# Side-chain substitutions in a minibinder against an NTF2 family protein

How does a small protein grip a surface that mixes greasy side chains with amides and charges? Covering hydrocarbon is favorable, but every polar group stripped of water needs a new partner. That is the problem at this largely helical site on a bacterial nuclear transport factor 2 (NTF2) family protein.

Target: MTESIIVRVVNQYMAAWNTADAGIRNGLLRDCWSERGNYIDPTVVLAGRDALAMHIAQVQSRRPGAKLEFMSGVDVHHNVVRFLWRLVRADGTAGETSIDFGEIGSDLKLTKIVGFFGAVPMLPK

Starting 64-residue minibinder: NKNKTTFERFLEDYVEYTKLKDQVEAKEGPKVLKKVEEELFKKFGNSSEFHKESGKYLKKVLGL

This is the structural model for those sequences.
């Protein structure tokens, strides 16, 4: 059924973050990201595939050799996904485990990713 | 270090797949490529090894 297709789409998305080749990245994003898809994390709000491609290139420029690593499988229900990841720097050190939530459109591409970095807040008293 | 090996294989299979699609388009044109892509999705769309399986099929189409 469509779950394996959705997992492939998430893998293409992660691979786009993990290649330094802009041509390969743009191809991966054309395959996995809707043209008008929205990306949101604590540092940026991006509209569209071109904005995301540019942002990925900028992050890679600031962090040469860094890669994203899955810290979980891809959890899927309906057309929504979640997965855990971390940044692994060129020297082998890792950032905090973070979570992405995503939505898959009728074109079987990501229309939205919302990321949260690091540990969830503690319960208020 | 699982994800390192997994992503290296995924990217290699993807790169080979895209190169083979480019060859089909150059040789046969975009209409033939579109029909072949529909066949790939029909045959392998649910495979966890989509790019690898599609690459094998594309080599057959090209006579390689």
């Amino acid at each position: 059924m469509t779950e394996s297709i959705i997992v492939r789409v998430v893998n293409q998305y992660m691979a786009a973050w993990n290649t330094a080749d802009a041509g390969i990245r743009n191809g991966l994003l054309r395959d996995c990201w809707s043209e008008r898809g929205n990306y949101i994390d604590p540092t940026v709000v991006l509209a569209g595939r071109d904005a995301l491609a540019m942002h990925i290139a900028q992050v890679q420029s600031r962090r040469p050799g860094a890669k994203l690593e899955f810290m979980s499988g891809v959890d899927v229900h309906h057309n929504v996904v979640r997965f855990l990841w971390r940044l692994v720097r060129a020297d082998g050190t890792a950032g905090e485990t973070s979570i992405d939530f995503g939505e898959i459109g009728s074109d079987l591409k990501l229309t939205k990713i919302v990321g949260f970095f690091g540990a969830v807040p503690m319960l208020p008293k | 270090n699982k994800n390192k090996t997994t992503f290296e294989r995924f990217l290699e299979d993807y790169v080979e797949y895209t190169k083979l699609k480019d060859q089909v388009e150059a040789k046969e044109g975009p209409k033939v490529l579109k029909k072949v892509e529909e066949e790939l999705f029909k045959k392998f769309g649910n495979s966890s090894e989509f790019h690898k399986e599609s690459g094998k099929y594309l080599k057959k189409v090209l006579g390689l």

All structures and effects here come from comparing computed models, not from measurements. Each step modifies the incumbent, the best design so far.

## Step 1: Asn46Glu

The starting binder has no reliable pose, so its loop residue Asn46 has no assignable partners. Introduce Asn46Glu and what you get is a decline in predicted binding. The variant cannot be placed either, leaving the cause unclear, and is dropped.

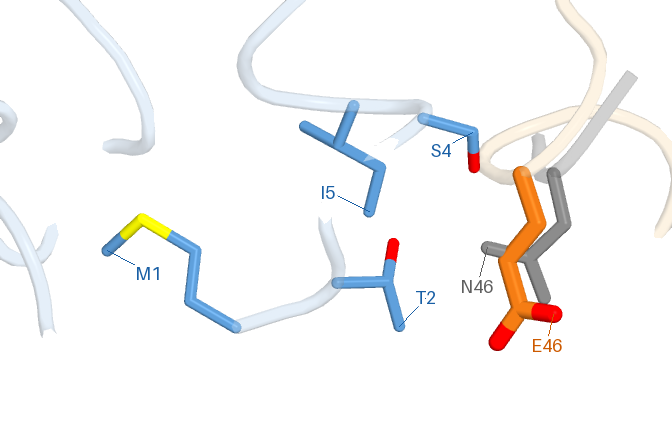
Asn46Glu, old side chain gray and new orange, with target Met1, Thr2, Ser4 and Ile5 in blue. Each close-up shows one of several predicted models, with close polar atoms joined by dashes; the discussion ignores those that don't recur across predictions.

## Step 2: Val15Ala

Binder Val15, in helix 1, likewise has unknown contacts. Compared with the incumbent, the Val15Ala binder shows a loss of predicted affinity. No dependable structure explains why, and valine stays.

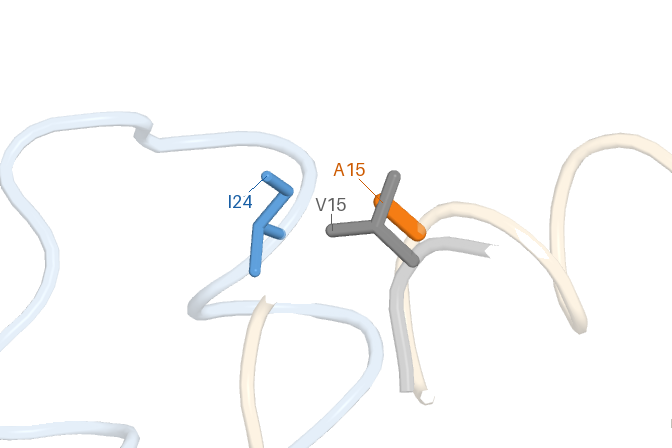
Val15Ala with target Ile24.

## Step 3: Phe7Met

Binder Phe7 sits early in helix 1, its partners also uncertain. The predicted effect of Phe7Met is that binding gets much stronger. A well-defined complex appears, with Met7 against target Asn11, Met14, Ala15 and Phe70. Flexible methionine probably fits where a rigid ring cannot. This becomes the incumbent.

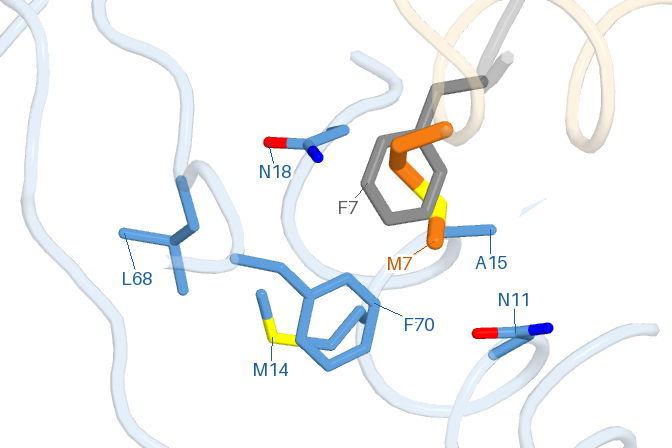
Phe7Met with target Asn11, Met14, Ala15, Asn18 and Phe70.

## Step 4: Tyr14Phe

In helix 1, binder Tyr14 rests on target Ile24 and Leu28 and hydrogen-bonds to the latter's backbone. Introduce Tyr14Phe and modelled binding falls sharply. The pose becomes uncertain although only a hydroxyl is gone, suggesting that its hydrogen bond anchors the helix. Tyrosine stays.

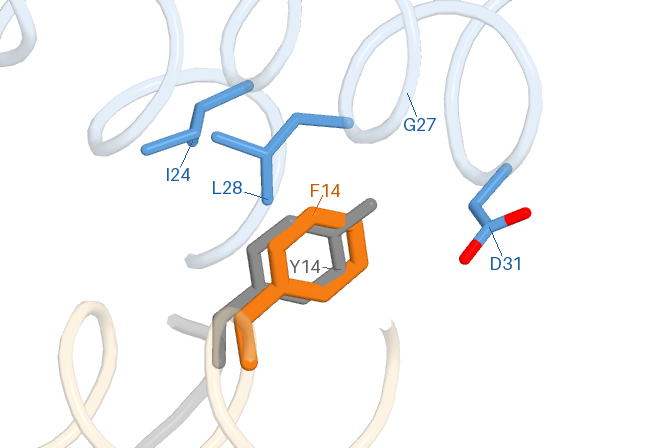
Tyr14Phe with target Ile24, Gly27, Leu28 and Asp31.

## Step 5: Leu11Gln

Binder Leu11, a helical turn from Met7, touches target Thr19. Against the incumbent, Leu11Gln shows a large loss of computed affinity. The variant has no clear placement and is discarded. Burying an amide without partners may be the cost.

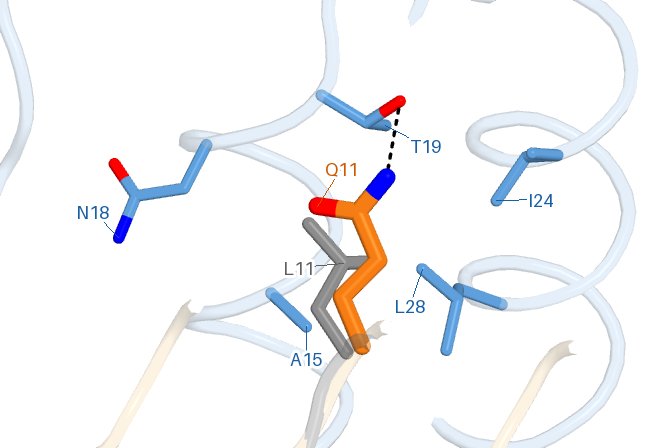
Leu11Gln with target Ala15, Asn18 and Thr19.

## Step 6: Phe41Glu

Binder Phe41, in helix 2, makes no lasting target contact. The expected effect of Phe41Glu is stronger binding. Glu41 forms a salt bridge with target Arg8, the likely source of the gain. That arginine gives up hydrogen bonds to the backbone of binder Gly45 and Ser47 and meets binder His51. Binder Met7 also reaches target Asn18, and binder Tyr14 hydrogen-bonds to target Asp31. The substitution is kept.

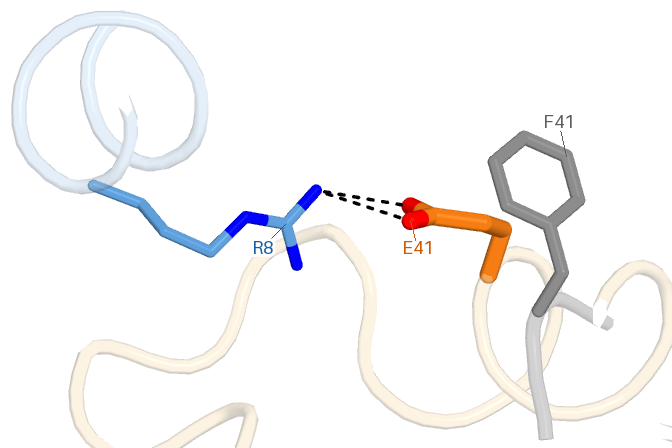
Phe41Glu with target Arg8.

## Step 7: Leu11Ile + Val15Ala

In helix 1, binder Leu11 and Val15 touch target Thr19 and Ile24, respectively. Introduce Leu11Ile + Val15Ala and you get an improvement in predicted binding. Ile11 keeps target Thr19 and adds target Ala15 and Asn18, while the binder's new alanine still meets Ile24. Isoleucine's branching may fit better, but neither substitution is isolated in this background. Both carry forward.

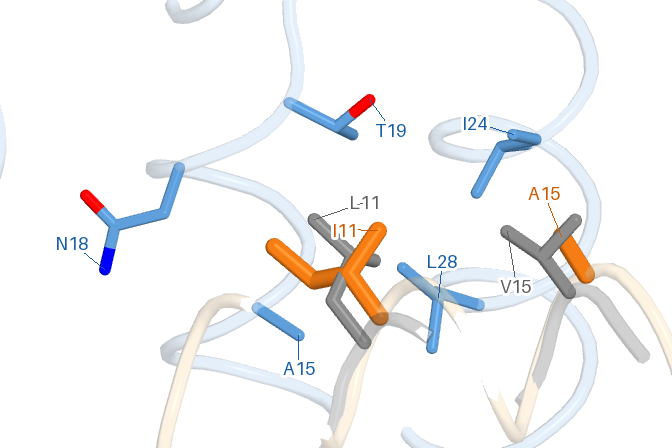
Leu11Ile + Val15Ala with target Ala15, Asn18, Thr19, Ile24 and Leu28.

## Step 8: Leu64Gln

Leu64, the binder's last residue, has no regular partner on the target. Relative to the incumbent, Leu64Gln shows essentially no change in predicted affinity. Glutamine finds no partner either, presumably being too far away, and is not adopted.

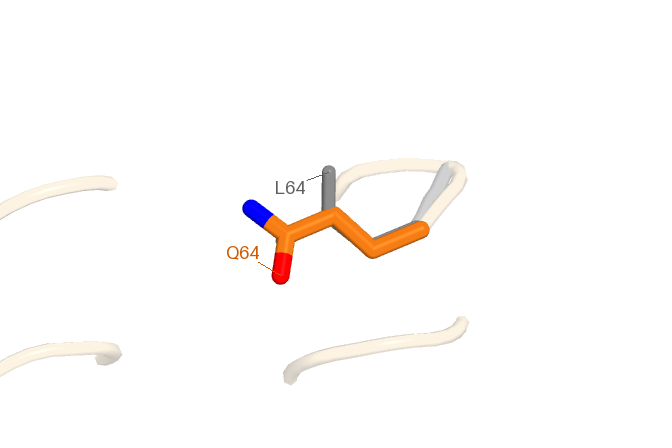
Leu64Gln, with no target residue near enough to draw.

## Step 9: Phe10Lys

Binder Phe10, in helix 1, lies across target Asn11, Gln12 and Ala15. The modelled effect of Phe10Lys is far weaker binding. No trustworthy pose remains, plausibly because a charged, flexible chain cannot replace the broad ring. Phenylalanine stays.

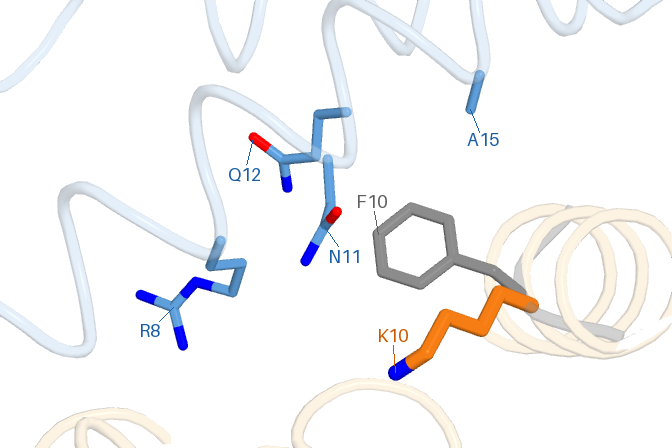
Phe10Lys laid onto the incumbent's pose, with target Arg8, Asn11, Gln12 and Ala15.

## Step 10: Asn46Asp

The binder's loop residue Asn46 now leans on target Met1. Introduce Asn46Asp and predicted binding hardly shifts. Aspartate keeps that contact and adds a hydrogen bond to the Met1 backbone, which may merely replace one to water. The incumbent stands.

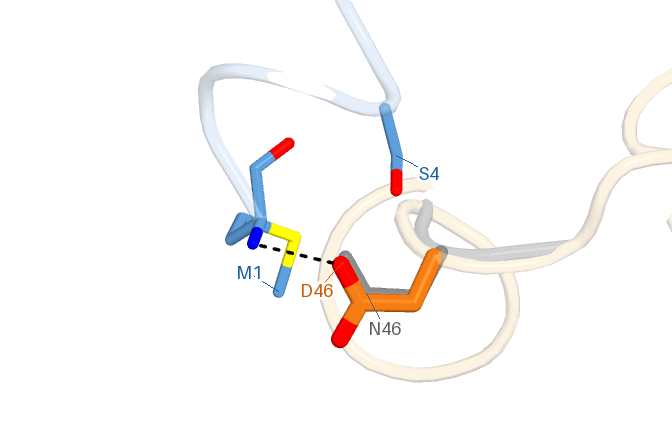
Asn46Asp with target Met1 and Ser4.

## Step 11: Asp22Glu + Asn46Glu

Binder Asp22, in helix 1, has no consistent target contact, while Asn46 touches target Met1. Compared with the incumbent, Asp22Glu + Asn46Glu shows about the same computed affinity. Glu22 remains unengaged, and Glu46 trades Met1 for a backbone hydrogen bond to target Ser4, perhaps an even exchange. Neither is kept.

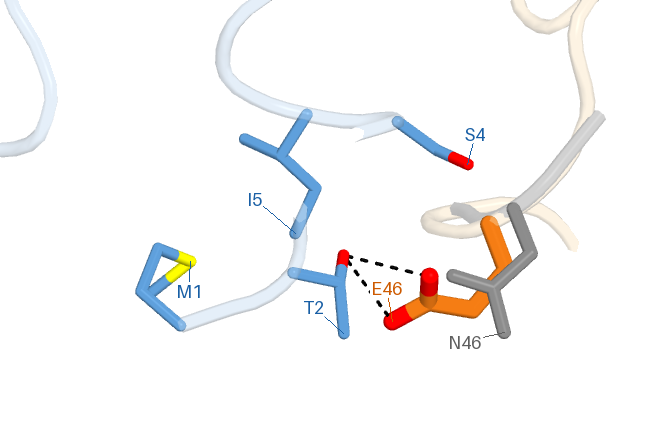
Asn46Glu with target Met1, Thr2, Ser4 and Ile5.

## Step 12: Phe10Val

Here valine replaces the binder ring that covers target Asn11, Gln12 and Ala15. Phe10Val is predicted to make binding much weaker. As with lysine, the model cannot settle on a pose. Hydrophobicity alone seems insufficient without the ring's reach and flat face, so Phe10 remains.

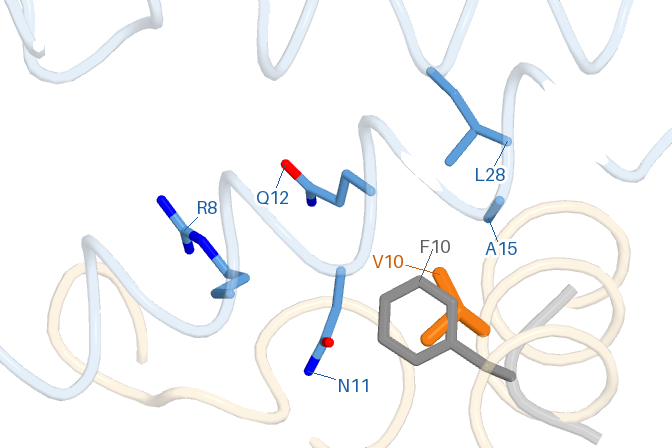
Phe10Val with target Arg8, Asn11, Gln12, Ala15 and Leu28.

## Step 13: Leu40Met

Binder Leu40 neighbors Glu41 in helix 2 but has no persistent target contact. Introduce Leu40Met and you get no real shift in modelled binding. Methionine is equally unengaged, which probably explains the indifference. Leucine stays.

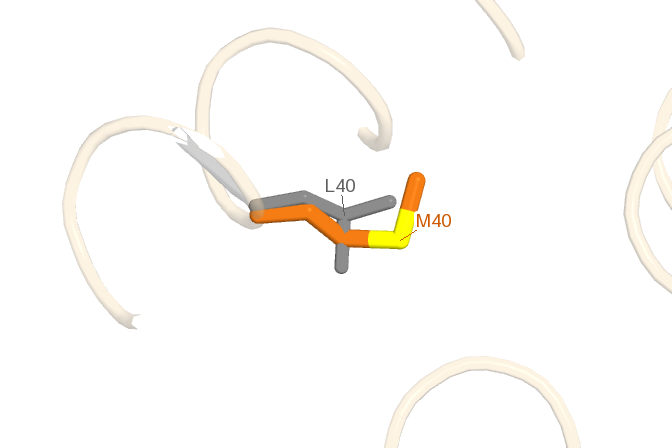
Leu40Met, with no target residue within drawing range.

## Step 14: Ile11Val + Glu41Asn

Binder Ile11 touches target Ala15, Asn18 and Thr19, and binder Glu41 pairs with target Arg8. Against the incumbent, Ile11Val + Glu41Asn loses predicted affinity. Val11 no longer reaches Asn18, and neutral Asn41 forfeits the salt bridge. Either loss could be responsible. Restored contacts from binder Met7 and Gly45 to target Asn11 and Arg8 apparently fail to compensate, and the pair is dropped.

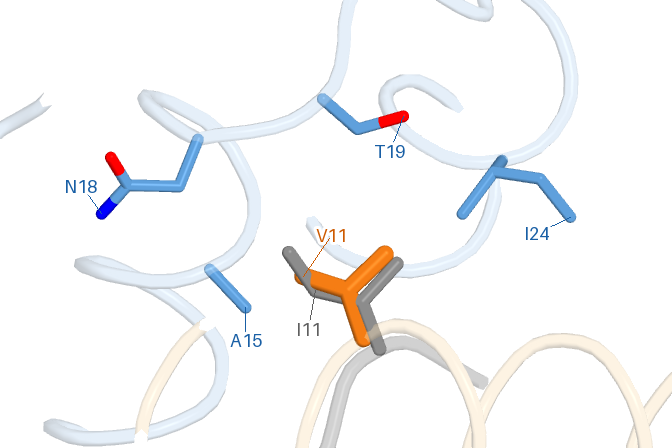
Ile11Val with target Ala15, Asn18, Thr19 and Ile24.

## Step 15: Ile11Ser + Gly45Asp

Binder Ile11 sits against target Ala15, Asn18 and Thr19, while the binder's loop residue Gly45 grazes target Ser4, Ile5 and Arg8. The computed effect of Ile11Ser + Gly45Asp is far weaker binding. The complex loses definition. Serine removes nonpolar bulk and aspartate may crowd the loop, but their contributions cannot be separated. Neither carries forward.

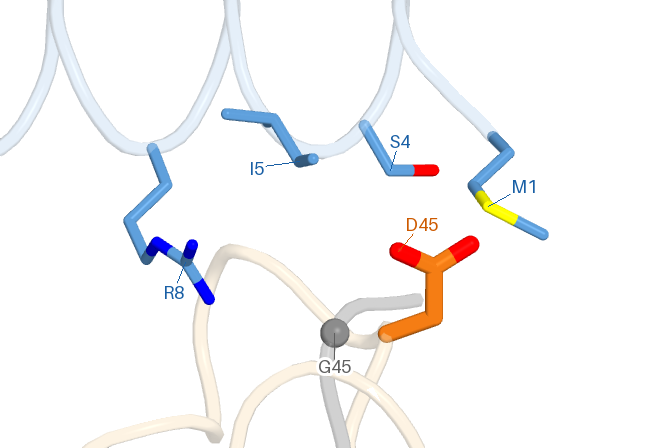
Gly45Asp laid onto the incumbent's pose, with target Met1, Ser4, Ile5 and Arg8.

## Step 16: Tyr14Ser

Binder Tyr14 now contacts target Ile24, Gly27, Leu28 and Asp31, hydrogen-bonding to Asp31 and the backbone of Gly27 and Leu28. Introduce Tyr14Ser and predicted binding declines steeply. Serine only brushes Leu28, and binder Ile11 and Asn46 lose target Thr19 and Met1. Target Asp31 gains a salt bridge with binder Lys21 but also nears the like-charged binder Glu37. Taken with Tyr14Phe, this suggests that both ring and hydroxyl matter. Tyrosine is retained.

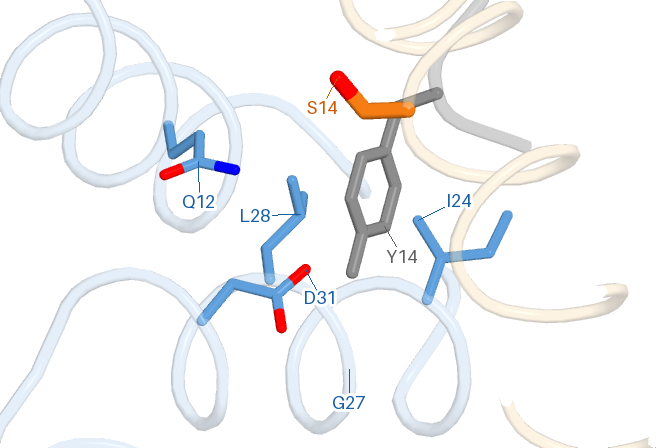
Tyr14Ser with target Ile24, Gly27, Leu28 and Asp31.

## Step 17: Phe50Tyr + His51Tyr

In helix 3, binder Phe50 and His51 both press on target Arg8, and His51 also touches and hydrogen-bonds to target Gln12. Compared with the incumbent, Phe50Tyr + His51Tyr shows a large loss of predicted affinity. Tyr50 keeps Arg8, but Tyr51 leaves it, hydrogen-bonding to target Gln12 and Asp31. Binder Tyr14 loses Asp31, and binder Ala15 loses target Ile24. Tyr51 may compete with Tyr14, though neither substitution is tested alone. Both are discarded.

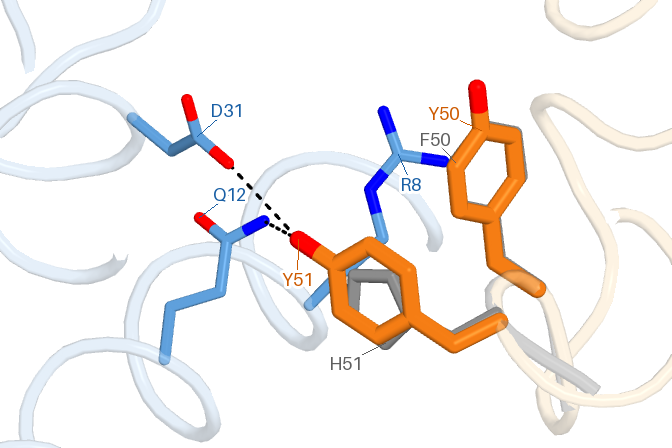
Phe50Tyr + His51Tyr with target Arg8, Gln12 and Asp31.

## Phe7Met + Leu11Ile + Val15Ala + Phe41Glu

The best design carries these four substitutions. Its interface is modelled with confidence, and its predicted binding is far better than that of the starting design.

Final sequence: NKNKTTMERFIEDYAEYTKLKDQVEAKEGPKVLKKVEEELEKKFGNSSEFHKESGKYLKKVLGL

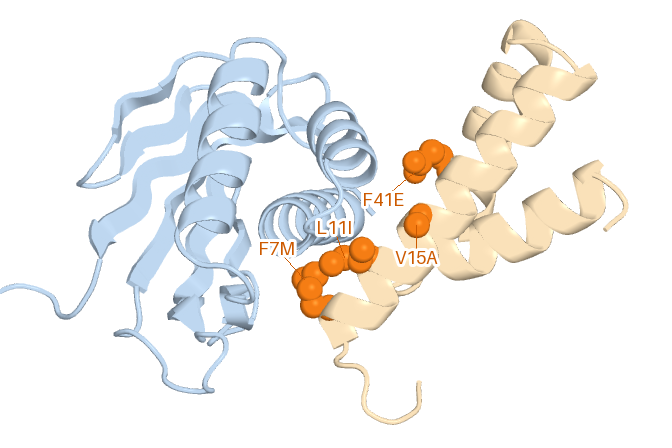
The final complex, target pale blue and binder pale orange, with substituted side chains as orange spheres.

The predictions favor a binder whose first helix carries most of the interface. They prefer flexible methionine at position 7 against target Met14 and Phe70, and a broad aromatic ring at 10 over target Asn11, Gln12 and Ala15. Position 11 suits a sizeable aliphatic side chain, with isoleucine ranking best alongside alanine at 15. At 14, tyrosine supplies both packing and hydrogen bonds around target Leu28 and Asp31.

Around target Arg8, the models favor glutamate at binder position 41, with Phe50 and His51 left in place. They disfavor lysine or valine at 10, polar residues at 11, removing either the ring or the hydroxyl at 14, and paired tyrosines at 50 and 51. Once the pose is established, the substitutions tried at binder positions 22, 40, 46 and 64 make little predicted difference.